# Designing a nanobody against a DUF1653 domain-containing protein

Target, a DUF1653 domain-containing protein from the Microgenomates group: MAHISREELLERLQAATAVVTVGKYYKHTKSGGRYKVLGLGIDEKAEKVQVQYQEIDHDPPITWHRHFDGEDGWITPTEIDGKPAPRFTFIGDSV

Starting nanobody, numbered sequentially rather than by an antibody scheme: EVQLVESGGGLVQPGGSLRLSCAASGSIDIILYSAWYRQAPGKGRELVAGIDIYGDTDYADSVKGRFTISRDNAKNTLYLQMNSLRPEDTAVYYCAFFIYSPGLGSHPYYWGQGTLVTVSS

Predicted complex (target, then binder):
């Protein structure tokens, strides 16, 4: 695998900030779960942008991480009833 | 609104090649993911190849090494180079663009009308 430069990782991180907004709320399409995005960062070993998001409907809440792109990534389509669909949808500034 | 128009389909013999194009028009914000899907008669629509916002590609196992997806960002055009075509590649091919549109609360999916590829002697 080619090593991704620090400059490219920063560019990828910056592109993700245009799509996923820290502090905003999103719904996971398949489960219907609602989440607040807490941060964006880099998974060091995978060299991939990672989204940190926290449950809003459970106590205590779990904080999850997933890659922004790639297999099962934040922007990578999911499948609902055999048809592709957005994996997460924006639901607002508050819930 | 975004409209997608596929072209380049047709009848080709096994072992032949075709190049599909998908031109997007309208208000194009941020393209998160773009892909080719195909649907054979009586079957579901399946992913053939995709390319994401970073330019990283993925392919269905059945087409790896034979098909190449590419994108011209200046023209908002997605391509599929199909080589070494087989009868089982016969299908209607659809392009799809997943476009981020601020303020909509979702990532709209846009689909083309499809272009038929028939691989037969």
């Amino acid at each position: 695998m080619a090593h991704i430069s620090r400059e490219e990782l920063l560019e990828r991180l910056q592109a993700a900030t245009a799509v996923v907004t820290v502090g905003k709320y999103y719904k996971h399409t398949k489960s219907g779960g609602r989440y607040k995005v807490l941060g964006l960062g880099i998974d060091e070993k995978a060299e991939k942008v990672q989204v940190q998001y926290q449950e809003i409907d459970h106590d205590p809440p779990i904080t999850w991480h997933r890659h922004f792109d790639g297999e099962d990534g934040w922007i990578t389509p999911t499948e609902i009833d055999g048809k592709p669909a957005p994996r997460f949808t924006f639901i607002g500034d508050s819930v | 609104e975004v409209q997608l128009v596929e072209s380049g389909g047709g009848l080709v013999q096994p072992g032949g090649s075709l190049r599909l194009s998908c031109a997007a028009s309208g208000s194009i914000d941020i393209i998160l993911y773009s892909a080719w899907y195909r649907q054979a008669p009586g079957k579901g629509r399946e992913l053939v190849a995709g390319i994401d916002i970073y330019g990283d590609t993925d392919y269905a196992d059945s087409v790896k090494g034979r098909f190449t997806i590419s994108r011209d960002n200046a023209k908002n055009t997605l391509y599929l180079q199909m080589n070494s075509l087989r009868p089982e590649d016969t299908a209607v091919y659809y392009c799809a663009f997943f476009i981020y549109s601020p303020g909509l609360g979702s990532h709209p999916y846009y689909w083309g009308q499809g272009t038929l590829v028939t691989v037969s002697s």

Every structure and binding outcome described here is predicted by computation, not measured in an experiment.

## Candidate 1

Three binder residues change: L to V at position 32 in CDR1, and I to A at position 53 and Y to L at position 54 in CDR2. In the parent, here the starting design, L32 rests against target V19 and I75, and I53 also touches I75. Y54 lies against target R12, F68 and D69 and hydrogen-bonds to the R12 backbone.

The candidate is predicted to bind far more weakly, and no reliable complex emerges. All three side chains shrink, so lost hydrophobic contact is a plausible cause, though no single change can be blamed.

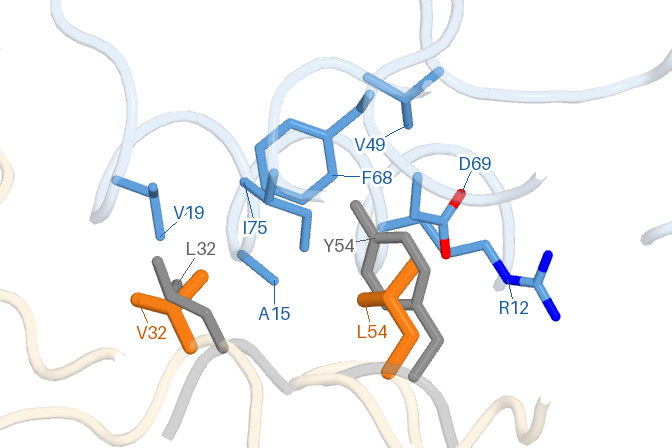
Y to L at position 54 and L to V at position 32 near target R12, V19, F68, D69 and I75, with old side chains gray, new ones orange and target residues blue. Only one of the repeated predictions is pictured each time, with dashes for its possible hydrogen bonds; only those that persist from model to model count as bonds in the text.

## Candidate 2

The changes are D to P at position 52 and Y to Q at position 100, in CDR3. D52 sits against target D69 despite their shared negative charge, while Y100 covers target V19.

The calculation disfavors this pair and leaves its placement uncertain. Proline removes the charge but may constrain CDR2, and glutamine is a more polar partner for valine. Either could account for the loss.

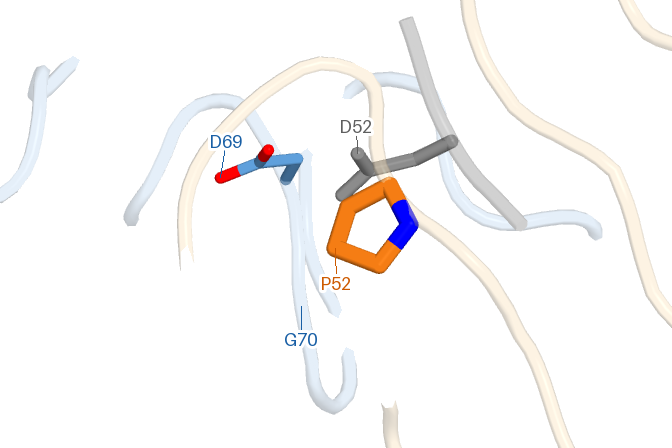
D to P at position 52, with target D69 and G70.

## Candidate 3

This candidate combines I to L at position 53 with Y to L at position 54. The old isoleucine contacts target I75, and the tyrosine spans target R12, F68 and D69.

Binding is predicted to strengthen greatly, and this becomes the parent. L53 now meets F68, while L54 keeps the tyrosine's three neighbors without its hydrogen bond. Binder D52 gains a hydrogen bond to the backbone of target G70, and binder D56 settles against G70, losing a salt bridge to R12.

Two leucines may fit around F68 better, letting the loop reseat. Since candidate 1 also carried L54, its loss probably came from the accompanying changes.

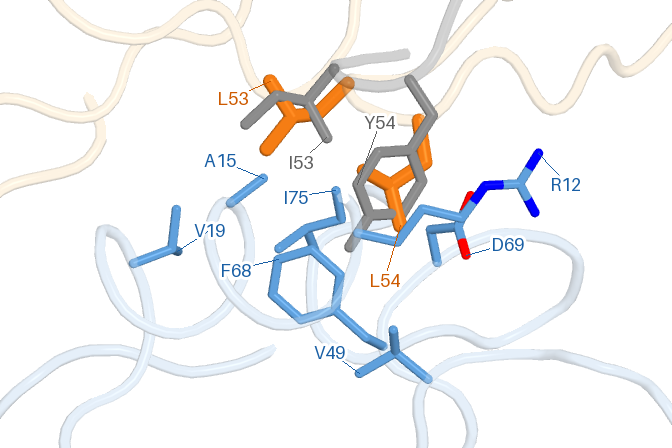
Y to L at position 54 and I to L at position 53, with target R12, F68, D69 and I75.

## Candidate 4

Next come D to E at position 52 and F to W at position 98, in CDR3. D52 touches target D69 and hydrogen-bonds to the G70 backbone, and F98 leans on target P86.

Together they are predicted to be strongly deleterious, with no dependable binding geometry. Both changes keep the chemical class while adding size. The longer acid may miss its backbone partner, or tryptophan may crowd the interface.

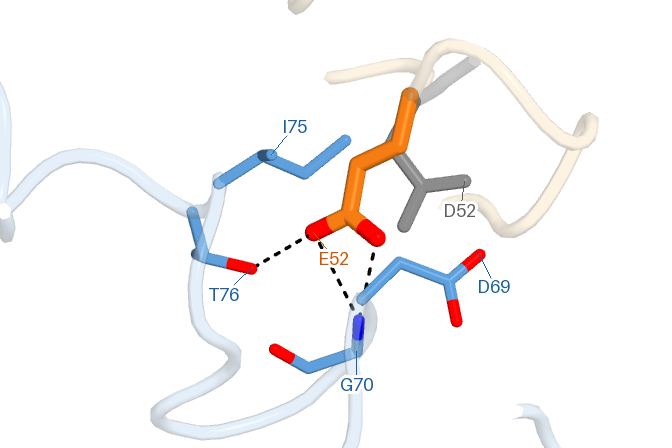
D to E at position 52, with target D69, G70, I75 and T76.

## Candidate 5

Here the changes are L to W at position 32 and Y to S at position 109, in CDR3. L32 bridges target V19 and I75, and Y109 lies on target P84.

Predicted binding is much weaker, and the nanobody cannot be placed with confidence. Tryptophan may be too bulky for the leucine's site, while serine gives up a ring that can stack against proline.

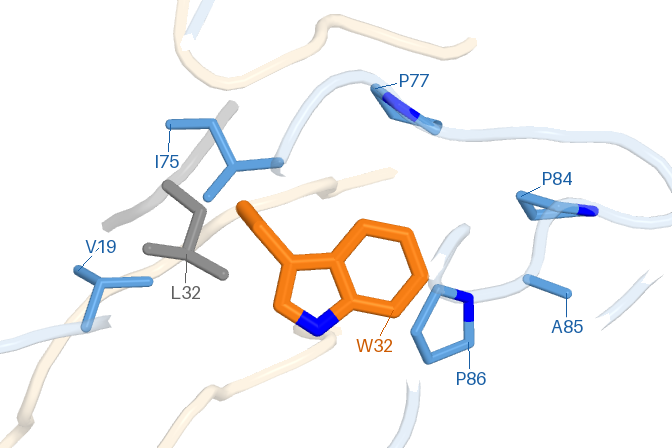
L to W at position 32, with target residues including V19, I75 and P77.

## Candidate 6

This one carries D to S at position 56, G to R at position 105 in CDR3, and Y to F at position 109. D56 touches target G70 and forms a salt bridge with K48, but also sits near the acidic D69. G105 only grazes target F90, and Y109 contacts target P84.

The combination is predicted to bind more tightly and is carried forward. S56 hydrogen-bonds to D69, R105 lies against F90, and F109 reaches across target P77, P84, A85 and P86. Less charge repulsion, added contact with an aromatic ring and a better fit to a proline-rich surface could all contribute.

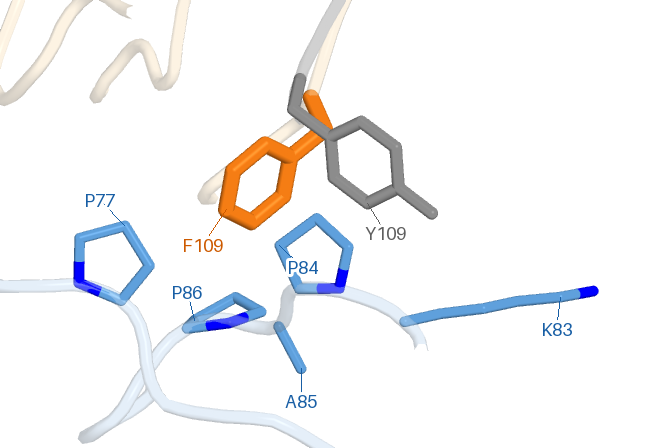
Y to F at position 109, with target P77, P84, A85 and P86.

## Candidate 7

Two aromatic residues are replaced: Y to S at position 100 and F to I at position 109. Y100 touches target V19, and F109 covers target P77, P84, A85 and P86.

The pair is predicted to be neutral, so the parent stays. S100 makes no lasting target contact, and I109 retains only A85 and P86. Binder F98 shifts from P86 to P84 and A85, and binder D52 picks up target I75. These adjustments may compensate, and neither ring appears indispensable.

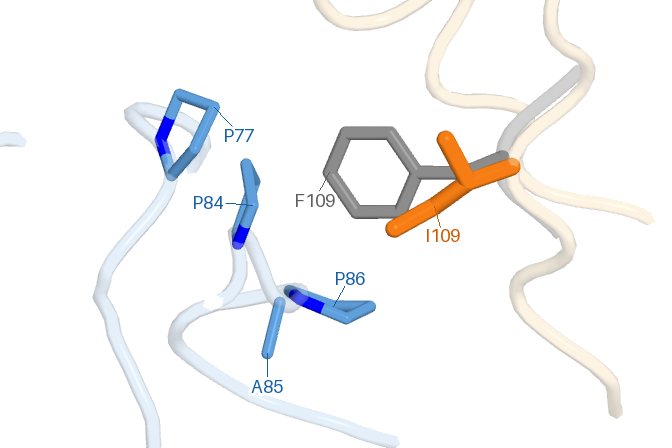
F to I at position 109, with target P77, P84, A85 and P86.

## Candidate 8

The changes are L to D at position 54, F to M at position 98 and R to L at position 105. L54 nestles against target R12, F68 and D69, F98 contacts target P77 and P86, and R105 contacts target F90.

This set is heavily disfavored by the calculation, which finds no convincing arrangement. Aspartate at 54 is a reasonable suspect, since it would put a negative charge beside D69 and remove hydrophobic cover from F68. The other two changes may add to the cost.

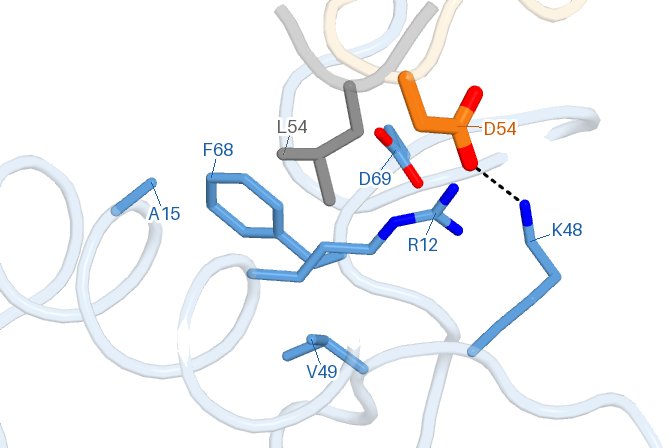
L to D at position 54, with target R12, F68 and D69.

## Candidate 9

Both changes fall in CDR3: F to L at position 98 and H to A at position 107. F98 rests on target P77 and P86, and H107 also touches P86.

The result is predicted to be beneficial and becomes the parent. L98 only brushes target I75, P77 and P86, and A107 has little contact with P86. These thinner contacts do not explain the gain, although smaller side chains might relieve crowding.

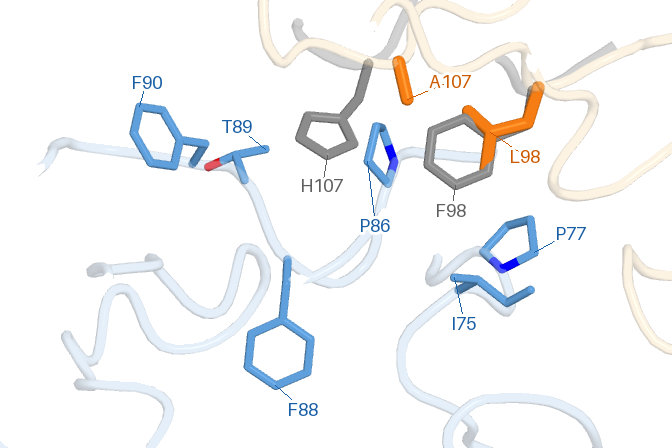
F to L at position 98 and H to A at position 107, with target I75, P77, P86 and F90.

## Candidate 10

This candidate pairs L to G at position 54 with F to P at position 109. L54 contacts target R12, F68 and D69, while F109 spreads over target P77 and P84 through P86.

The pair is predicted to weaken binding sharply, leaving the complex poorly defined. Glycine removes a side chain entirely, and proline removes a ring while restricting the backbone, so two separate parts of the interface may suffer at once.

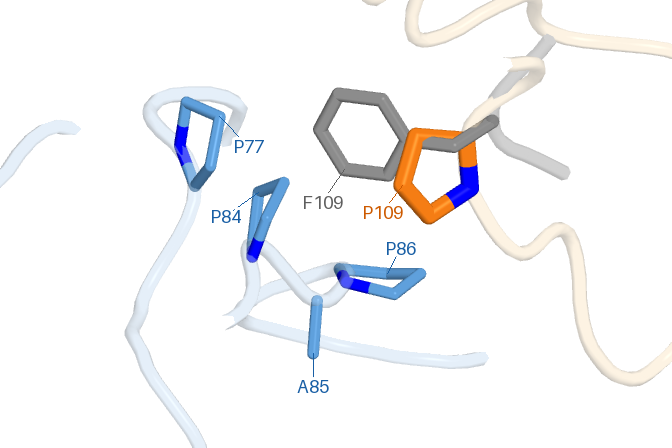
F to P at position 109, with target P77, P84, A85 and P86.

## Candidate 11

Now the changes are L to A at position 32 and R to L at position 105. L32 touches target V19 and I75. In the current parent, R105 both lies on target F90 and forms a salt bridge with target D93.

Much weaker binding is predicted. A32 keeps I75 but loses V19, and L105 keeps F90 but cannot pair with D93. New contacts appear, including a hydrogen bond from binder Y100 to the backbone of target F88, but apparently do not offset the loss of hydrophobic reach and charge pairing.

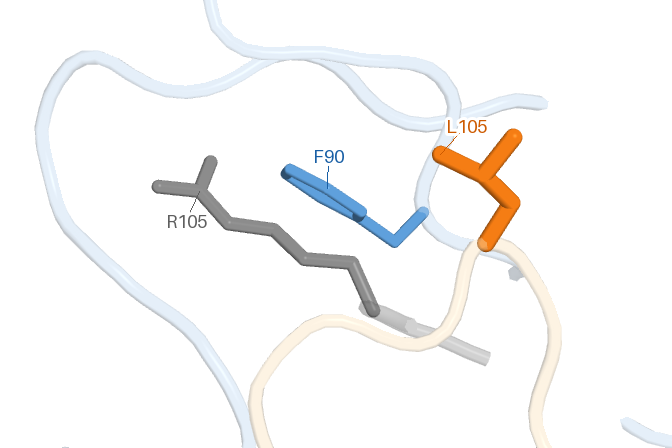
R to L at position 105 beside target F90, with the old binder laid onto the new pose.

## Candidate 12

The next pair is D to N at position 52 and R to Y at position 105. D52 lies beside target D69 and hydrogen-bonds to the G70 backbone, and R105 engages target F90 and D93.

This candidate is predicted to bind more weakly. N52 replaces the like-charge pairing with a hydrogen bond to D69 but loses the bond to G70. Y105 still meets F90, without the salt bridge. Removing an apparent repulsion evidently need not help when other polar contacts disappear with it.

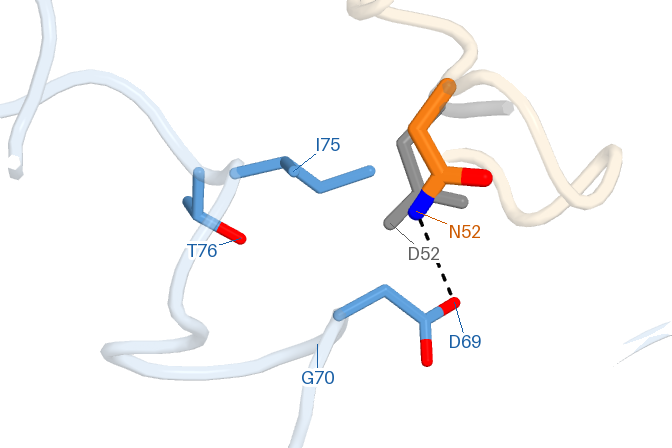
D to N at position 52, with target D69, G70, I75 and T76.

## Candidate 13

Here L to T at position 53 accompanies L to Y at position 98. L53 sits against target F68, whereas L98 lightly touches target I75, P77 and P86.

The calculation strongly disfavors the candidate. T53 makes only glancing contact with F68 and I75, while Y98 presses on P77 and P86. Short, polar threonine probably covers F68 poorly, and the fuller contact at 98 either fails to compensate or adds crowding.

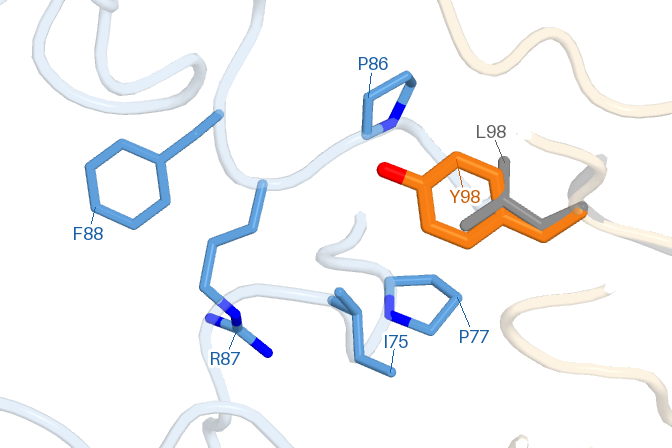
L to Y at position 98, with target I75, P77 and P86.

## Candidate 14

The changes are S to D at position 56, restoring the starting residue, and L to H at position 98. S56 hydrogen-bonds to target D69, and L98 skims target I75, P77 and P86.

Predicted binding is essentially unchanged, and the parent is kept. D56 regains target K48 and G70 along with its unfavorable proximity to D69, and H98 touches P86. Attraction and repulsion at 56 may roughly balance, which cautions against crediting serine alone for the gain in candidate 6.

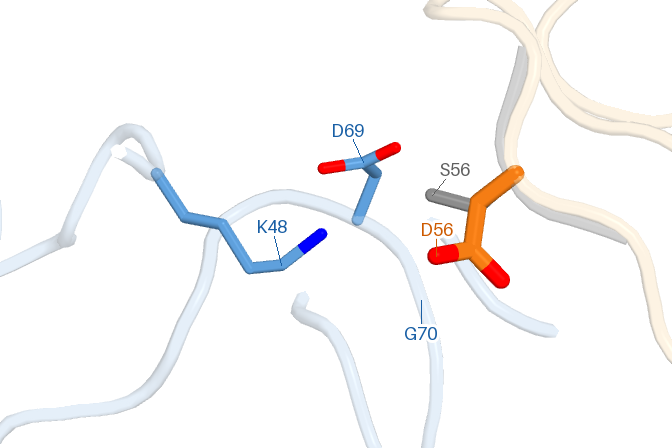
S to D at position 56, with target K48, D69 and G70.

## Candidate 15

This candidate introduces L to S at position 54 and R to I at position 105. L54 adjoins target R12, F68 and D69, and R105 reaches target F90 and D93.

The changes are predicted to be highly deleterious, and no trustworthy pose is found. Serine offers little nonpolar surface to F68, and isoleucine cannot form a salt bridge, so either may be responsible.

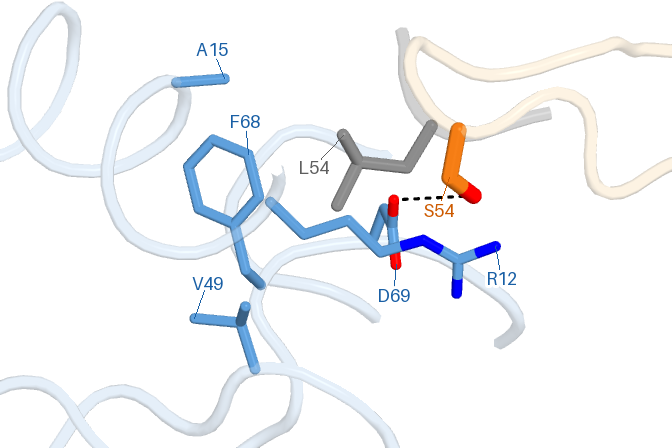
L to S at position 54, with target R12, F68 and D69.

## Candidate 16

Each CDR receives a change: Y to K at position 33, G to R at position 55 and F to P at position 109. Y33 lies on target P77, G55 just reaches target D69, and F109 covers target P77, P84, A85 and P86.

The trio is predicted to weaken binding greatly, and the binder's position is unresolved. Both rings touching P77 are gone, which may matter most. Arginine could in principle pair with D69, but replacing glycine may also strain the CDR2 turn.

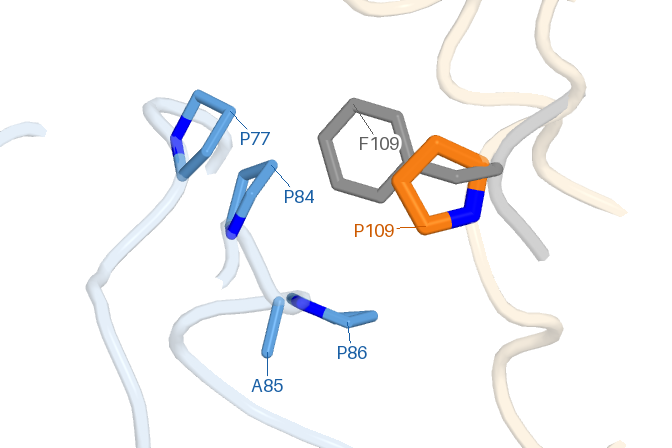
F to P at position 109 with target P77, P84, A85 and P86, the variant laid onto the earlier design's pose.

## Candidate 17

Two leucines change: L to V at position 54 and L to I at position 98. L54 contacts target R12, F68 and D69, while L98 sits loosely by target I75, P77 and P86.

The candidate is predicted to bind far more weakly, with no well-supported complex. Both replacements remain hydrophobic but branch closer to the backbone, and valine is also shorter. Shape and reach therefore seem to matter at one or both sites.

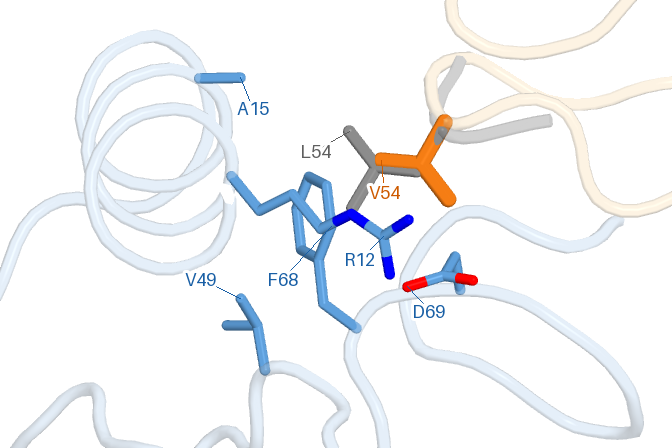
L to V at position 54, with target R12, F68 and D69.

## What the predictions favor

The best design is candidate 9, which also carries the changes from candidates 3 and 6. It has a confidently modelled interface and is predicted to bind far more tightly than the starting nanobody.

Final sequence: EVQLVESGGGLVQPGGSLRLSCAASGSIDIILYSAWYRQAPGKGRELVAGIDLLGSTDYADSVKGRFTISRDNAKNTLYLQMNSLRPEDTAVYYCAFLIYSPGLRSAPFYWGQGTLVTVSS

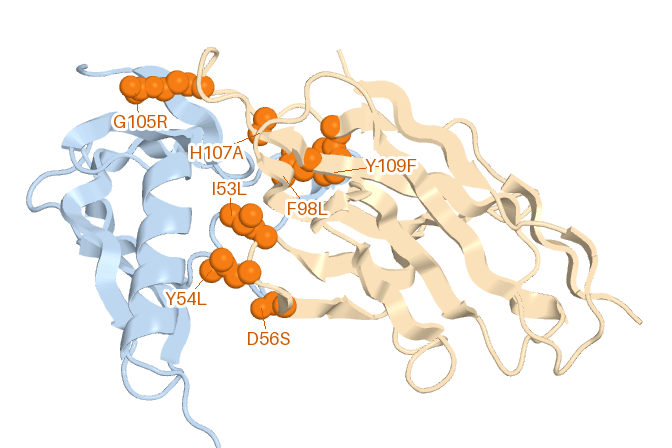
The whole final complex, with the target pale blue, the binder pale orange and side chains that differ from the start as orange spheres.

Around target F68, the predictions favor leucines at binder positions 53 and 54. Every candidate that shortened either was disfavored, though always with other changes present. Beside target D69 and G70, they favor keeping D52 with its backbone hydrogen bond, while position 56 appears to accept serine or aspartate. Target V19 and I75 suit the medium-sized hydrophobic L32, with binder I30 and the more dispensable Y100 also meeting V19.

The surface formed by target P77 and P84 through P86 takes rings from binder Y33, F109 and the framework residues Y37 and W111, although isoleucine at 109 was tolerated in one combination. Nearby, leucine at 98 and alanine at 107 are favored together. Arginine is preferred at 105, where it can both lie on target F90 and pair with D93.

The combinations to avoid, on these predictions, include short or polar residues at 53 and 54, much larger or smaller ones at 32, proline at 52 or 109, serine at 109, tryptophan or tyrosine at 98, and loss of the positive charge at 105.